Designing a nanobody against a Bifidobacterium endonuclease

The target, an endonuclease or one domain of it: MLDRNWRSRYGELDVVALSPERTVLFVEVKTRRGIRYGVPQEAVTARKQANLRRAGVQWLLAAEHRLSHNGIRFDVISIVVPAGGKPVVRHIREAF

The starting nanobody: EVQLVESGGGLVQAGGSLRLSCVASGITDDDPFEAWYRQPPGNERDWVATIYDKLGNMADSVKGRFTVSRDNAKNTLYLQMNSLEPEDTATYYCWDLDEMIWGQGTLVTVSS

Backbone model:
Amino acid sequence: MLDRNWRSRYGELDVVALSPERTVLFVEVKTRRGIRYGVPQEAVTARKQANLRRAGVQWLLAAEHRLSHNGIRFDVISIVVPAGGKPVVRHIREAF
Amino acid sequence: EVQLVESGGGLVQAGGSLRLSCVASGITDDDPFEAWYRQPPGNERDWVATIYDKLGNMADSVKGRFTVSRDNAKNTLYLQMNSLEPEDTATYYCWDLDEMIWGQGTLVTVSS
């Protein structure tokens, strides 16, 4: 893991990681607790996607982040914690 | 449809200079994010430079020798390569974050 909760003027990057294949991953972590039936899990909005992409840009522009890599990718990790149950984790690769 | 077309590659002797261009056609944002990557023969693609607005970041291996810039009026990304070395031999690709697309690449060969 390269960074966690990295802040920029466009927002916060939850996780920045480097894959074994040398792809820089910007991961948005969404957690929903199982509180009431029928509450839908919302997708990352177009505005949030644009802000996250701009935050990723700022991360790549920082002088301390001159690492060797072959590209970047934006992923989502969705965590649903049902009441009285085990968390359900989904990793959505190339989410946006 | 947005497309990226690289040009300016070719054969150059060590110590020489070359300027690559990447022209974006189609719809582009007012404030595009773009980057250069390169893939040496028989090796994986690797990051070279990133530019956003007037701010750029360069890989350590090319810092001081390469300069990234953009002409927004022409929707063109440039990579100025000076003091070229044989290890700079690669296919150079431009990449646009907003569209998540790659160009087709332009080959640069640096002879000793």

The site combines a helical surface (target R53, R54, V57, Q58, L60 and L61), strand residues R22, I72 and F74, and loops that include R9, Y10 and A62 to G71. The binder's framework initially meets target R22 and R66 to G71, while its CDR loops cover the hydrophobic side chains. Numbering runs sequentially along each chain, without an antibody scheme. All structures and binding effects here are computed predictions, and none is measured.

1. What does F33Q/L55R do to the starting design? The score is about the same. In CDR1, binder F33 lies against target V57 and L60, whereas the polar glutamine leans on R54. In CDR2, L55 only grazes target L61, and arginine finds no lasting partner. Binder D29 gains a salt bridge to target R54 while binder N57 loses its backbone hydrogen bonds, so gains and losses may cancel.

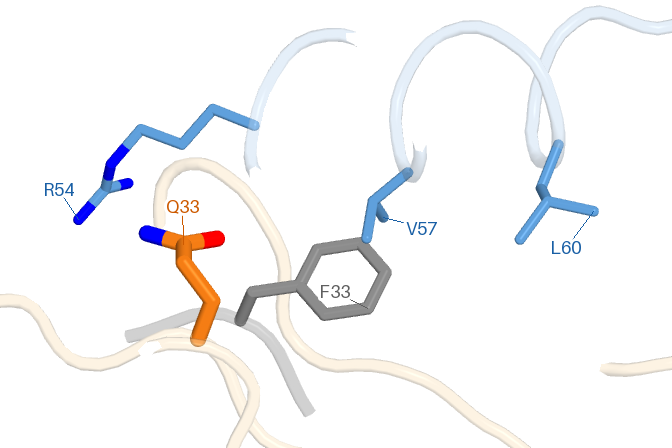
F33Q near target R54, V57 and L60, with the old side chain gray, the new one orange and the target's residues blue. Here and below, any dashes link polar atoms that lie close in one sampled model; the discussion ignores those that don't recur across predictions.

2. How does T50D/N57L fare? It is far inferior by the score. Binder T50 brushes target L61, and its CDR2 neighbor N57 hydrogen-bonds to target R66 and the backbone of L60 and A62. The variant cannot be placed reliably, so contacts cannot explain the drop. A charge beside hydrophobic L61 could be costly, but neither change is tested alone.

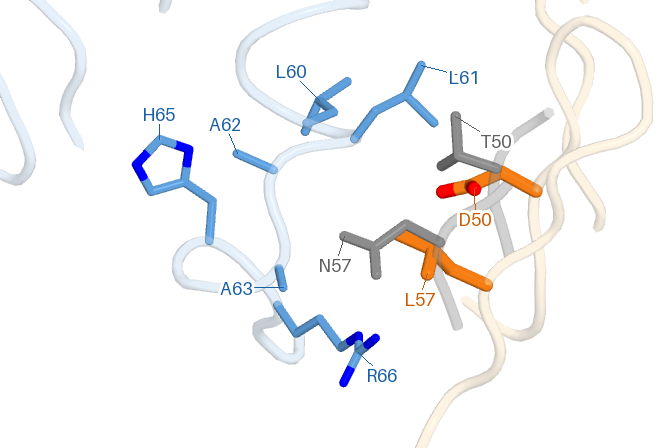
N57L and T50D with target L60, L61, A62 and R66.

3. What about L55M alone? The score hardly moves, and the start remains the best design so far. The flexible methionine rests against target L61, which leucine only skims, but the added contact brings no predicted advantage.

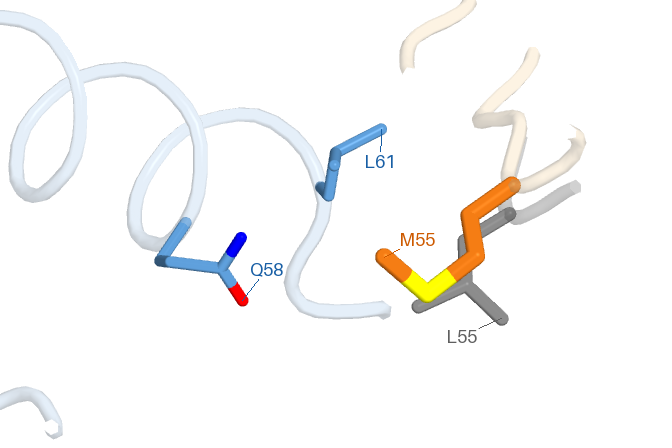
L55M beside target Q58 and L61.

4. What comes of Y52L/N57I/L97F? By the score, this variant is far inferior. Beforehand, binder Y52 covers target V57 and L61, binder N57 makes its hydrogen bonds, and L97 in CDR3 meets target F74. No dependable binding arrangement emerges afterward, and the blame cannot be divided among the changes.

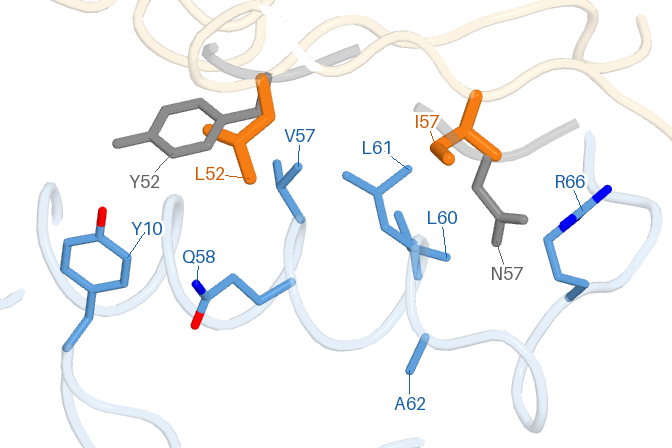
N57I and Y52L with target V57, L60, L61, A62 and R66.

5. And Y52K/N57E/W95I? The result is far inferior by the score, with the binder's position uncertain. This step puts charges at CDR2 positions that touch target V57 and L61, and removes the CDR3 tryptophan lying against target I72. Either might disturb hydrophobic packing, though that is only an inference.

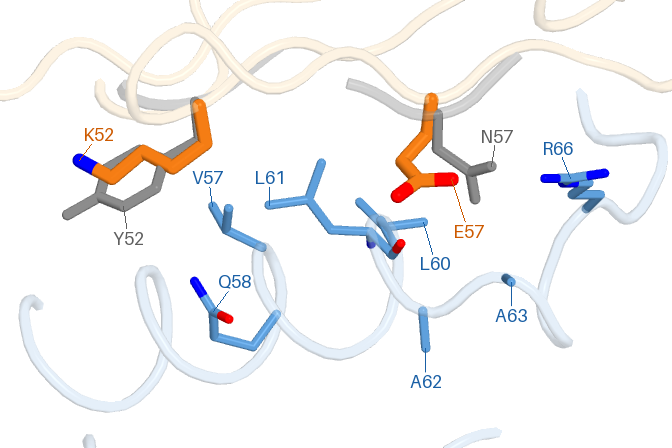
N57E and Y52K, laid onto the earlier design's pose, near target V57, L61 and R66.

6. What happens with Y52M/L97F? It is superior by the score and becomes the best design so far. Binder M52 keeps tyrosine's contacts with target V57 and L61 and adds Y10. At binder position 97, leucine's contact with target F74 gives way to a ring nestled among V57, L60 and I72, while binder M100 takes up target I72 and F74. Fuller coverage of this hydrophobic patch plausibly helps, although the step does not separate the changes.

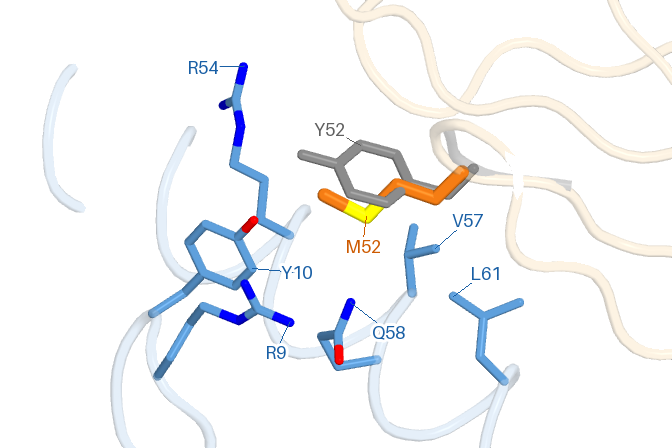
Y52M among target Y10, V57 and L61.

7. How does D53E/M100Q compare with that design? The two are level by the score. Binder D53 has no regular partner, and the longer glutamate reaches target R9 in a salt bridge. In CDR3, M100 sits against target I72 and F74, but glutamine only brushes R53, F74 and F96. The new charge pair may offset the lost packing.

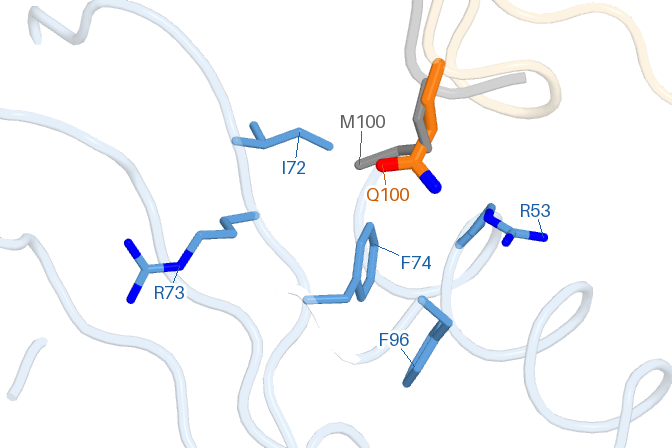
M100Q with target R53, I72, F74 and F96.

8. Does D29N/M52H/N57Q make a difference? The score shows essentially none. Binder position 29 holds no steady contact before or after. Histidine trades methionine's hydrophobic contacts for a hydrogen bond to target Q58. Glutamine replaces asparagine's hydrogen bonds with one to the backbone of target L61, and lies against L61 and R66. The CDR2 side of the interface seems able to accept other polar arrangements.

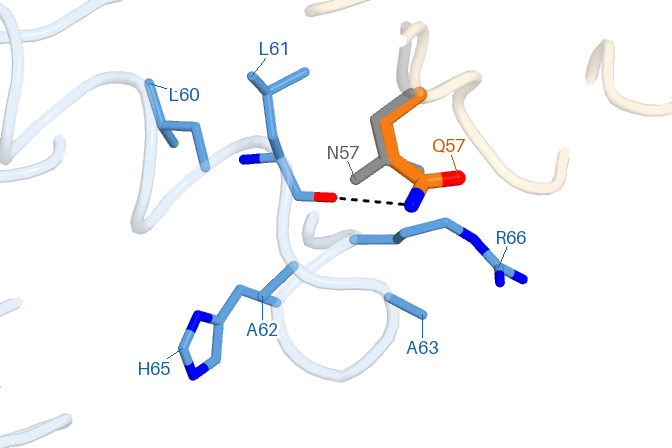
N57Q near target L60, L61, A62 and R66.

9. What does N57Y do by itself? It ties with the best design so far, which stays. Tyrosine keeps contact with target L61 but drops the hydrogen bonds to L60, A62 and R66, while binder D53 and D98 form new ones to target Y10 and R53. Asparagine's bonds thus appear replaceable, and their loss alone is unlikely to explain steps 2, 4 and 5.

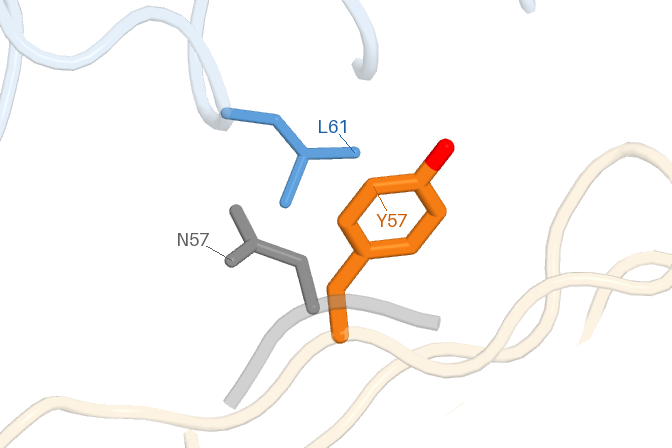
N57Y beside target L61, with the old binder laid onto the new pose.

10. Where does G56T lead? To a design that is superior by the score, so the change is kept. Glycine and threonine alike only skim target L61, and the noted gain is elsewhere, between binder R45 and target N70. The contacts do not really explain the result. Threonine might steady CDR2, since it allows the backbone less freedom.

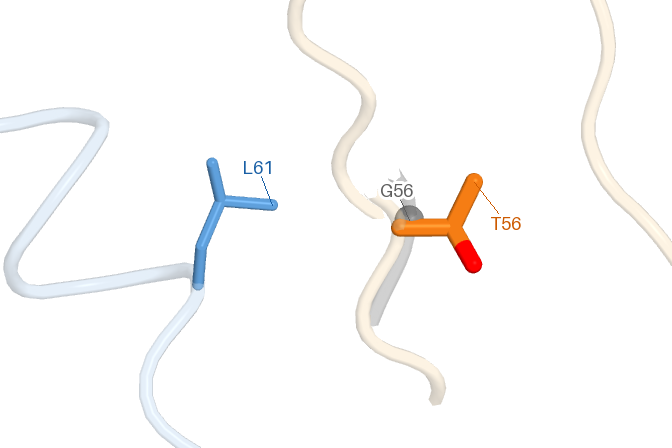
G56T next to target L61.

11. What is the effect of F97V? Valine is inferior by the score, and phenylalanine stays. The ring spans target V57, L60 and I72, whereas valine touches R53 and V57 and loses the other two. A new backbone hydrogen bond between binder D98 and target R53 does not make up the difference. This single change suggests that the patch favors a large hydrophobic side chain.

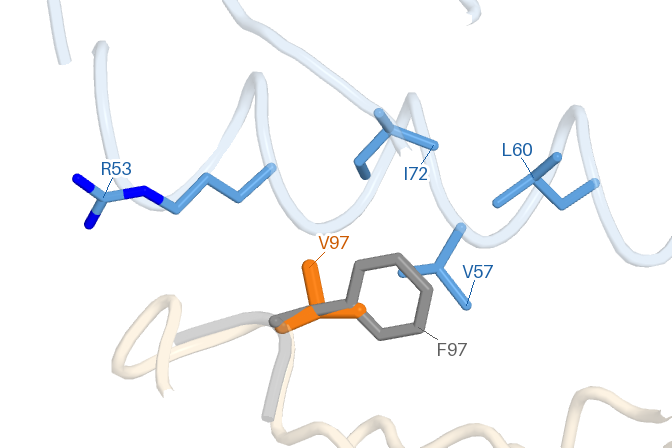
F97V with target R53, V57, L60 and I72.

12. How does I51Y/L55F/D98W turn out? The score marks it as inferior. Binder I51 loses its faint touch on target L61, and phenylalanine at 55 only grazes L61, where leucine now sits snugly. Tryptophan spreads over target A50, R53 and R54, far beyond aspartate's light contact with R53, and makes a backbone hydrogen bond to R53. Removing an acid near arginines or loosening contact with L61 could outweigh this, but no change is isolated.

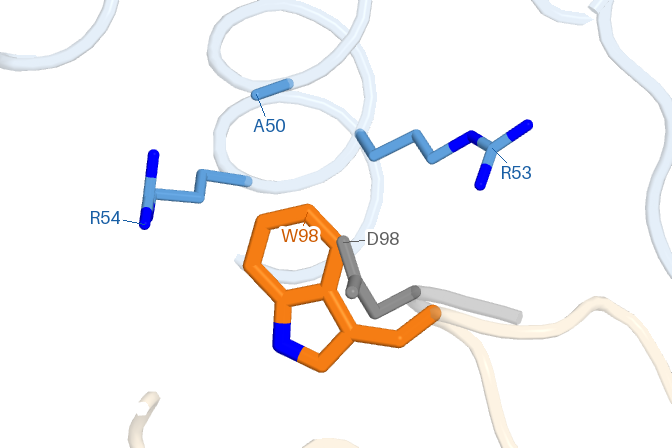
D98W against target A50, R53 and R54.

13. What follows from F33A/M52Y/L55E? The trio is superior by the score and is carried forward. Binder A33 keeps phenylalanine's contact with target V57 but gives up R54. The restored Y52 covers target Y10, R54, V57 and L61 as methionine does, drops Q58, and hydrogen-bonds to Y10 and R54. Binder E55 still leans on target L61. Alanine may make room for its neighbors, and an acid may suit this arginine-rich site, but the credit belongs to the group.

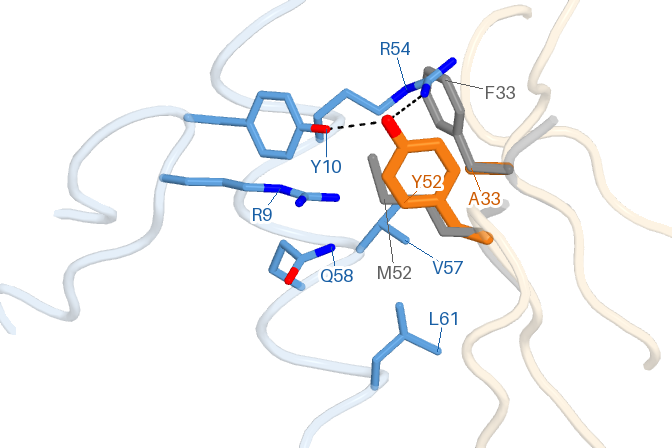
M52Y and F33A with target Y10, R54, V57, Q58 and L61.

14. What does M100K bring? No real shift in the score, so methionine stays. It lies against target R53, I72 and F74, while lysine moves to F96 and brings its positive charge near R53. That looks unfavorable, but new contacts from binder N57 and D60 to target H65 and R66 may compensate.

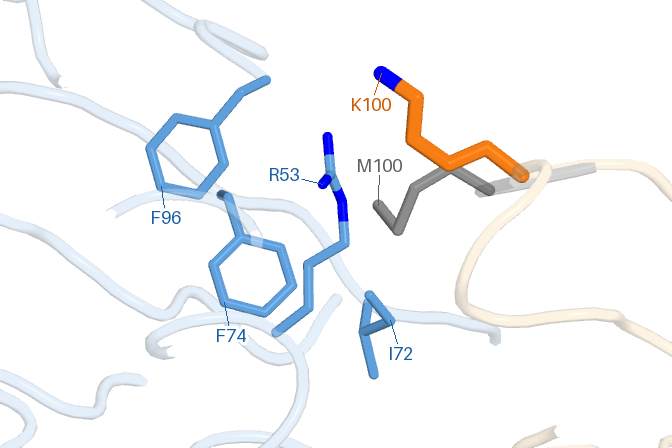
M100K near target R53, I72, F74 and F96.

15. Does reversing a charge with E55R matter? By the score it is a draw, and glutamate stays. Arginine keeps the contact with target L61 and adds a hydrogen bond to Q58. Negative charge at binder position 55 is therefore unlikely to explain step 13.

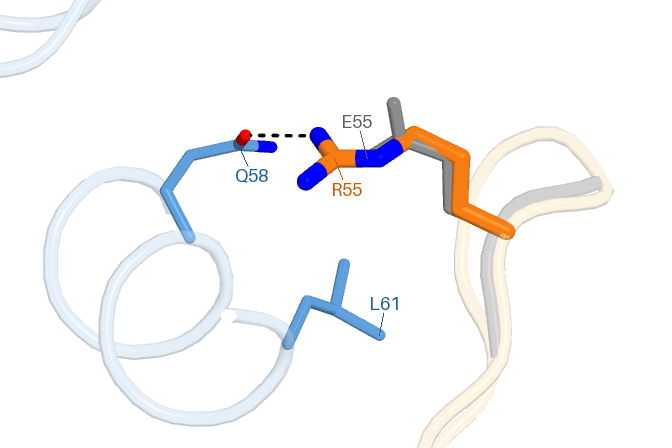
E55R beside target Q58 and L61.

16. What does Y52M do in this setting? It scores on a par with tyrosine, which is retained. Methionine keeps target R54, V57 and L61 but loses Y10 and the hydrogen bonds, while binder D31 gains a salt bridge to target R54. Tyrosine's hydrogen bonds seem dispensable here.

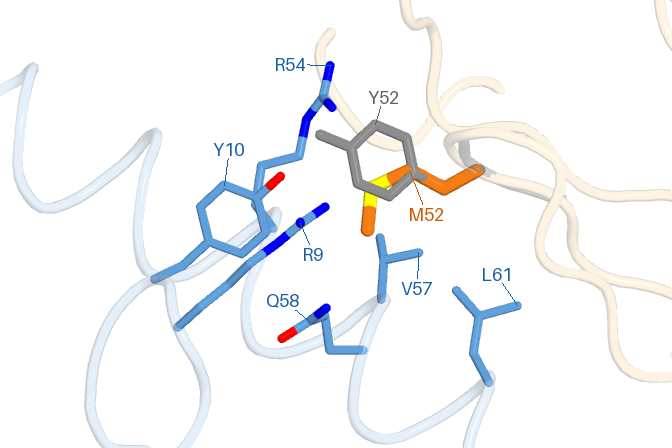
Y52M among target Y10, R54, V57 and L61.

The best design overall comes from step 13. It differs from the start by F33A/L55E/G56T/L97F and is far superior by the score, with a confidently predicted interface.

Its sequence: EVQLVESGGGLVQAGGSLRLSCVASGITDDDPAEAWYRQPPGNERDWVATIYDKETNMADSVKGRFTVSRDNAKNTLYLQMNSLEPEDTATYYCWDFDEMIWGQGTLVTVSS

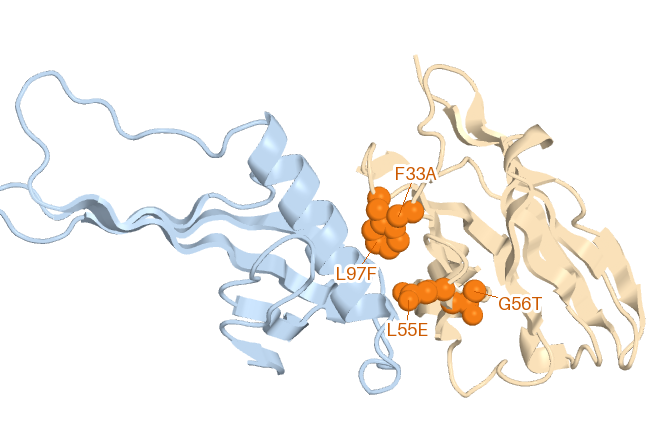
The whole final complex, with the target pale blue, the binder pale orange and side chains that differ from the start as orange spheres.

What does this target want from a binder? The predictions favor a large hydrophobic side chain at binder position 97, with phenylalanine covering target V57, L60 and I72 and binder W95 and M100 alongside. They favor threonine over glycine at 56, and accept tyrosine or methionine at 52 over target V57 and L61, with alanine nearby at 33. Positions 55 and 100 tolerate varied chemistry.

Around this core, binder D29 and D98 pair with target R54, and binder D53 with target R9. Framework residues Y37 and E44 to W47 engage target R22 and the loop from R66 to G71, although no step tests them.

The predictions argue against shrinking 97 to valine, and against the aromatic trio I51Y/L55F/D98W. They also warn against combining leucine, isoleucine or glutamate at 57 with changes at 50 or 52, even though glutamine and tyrosine at 57 are tolerated.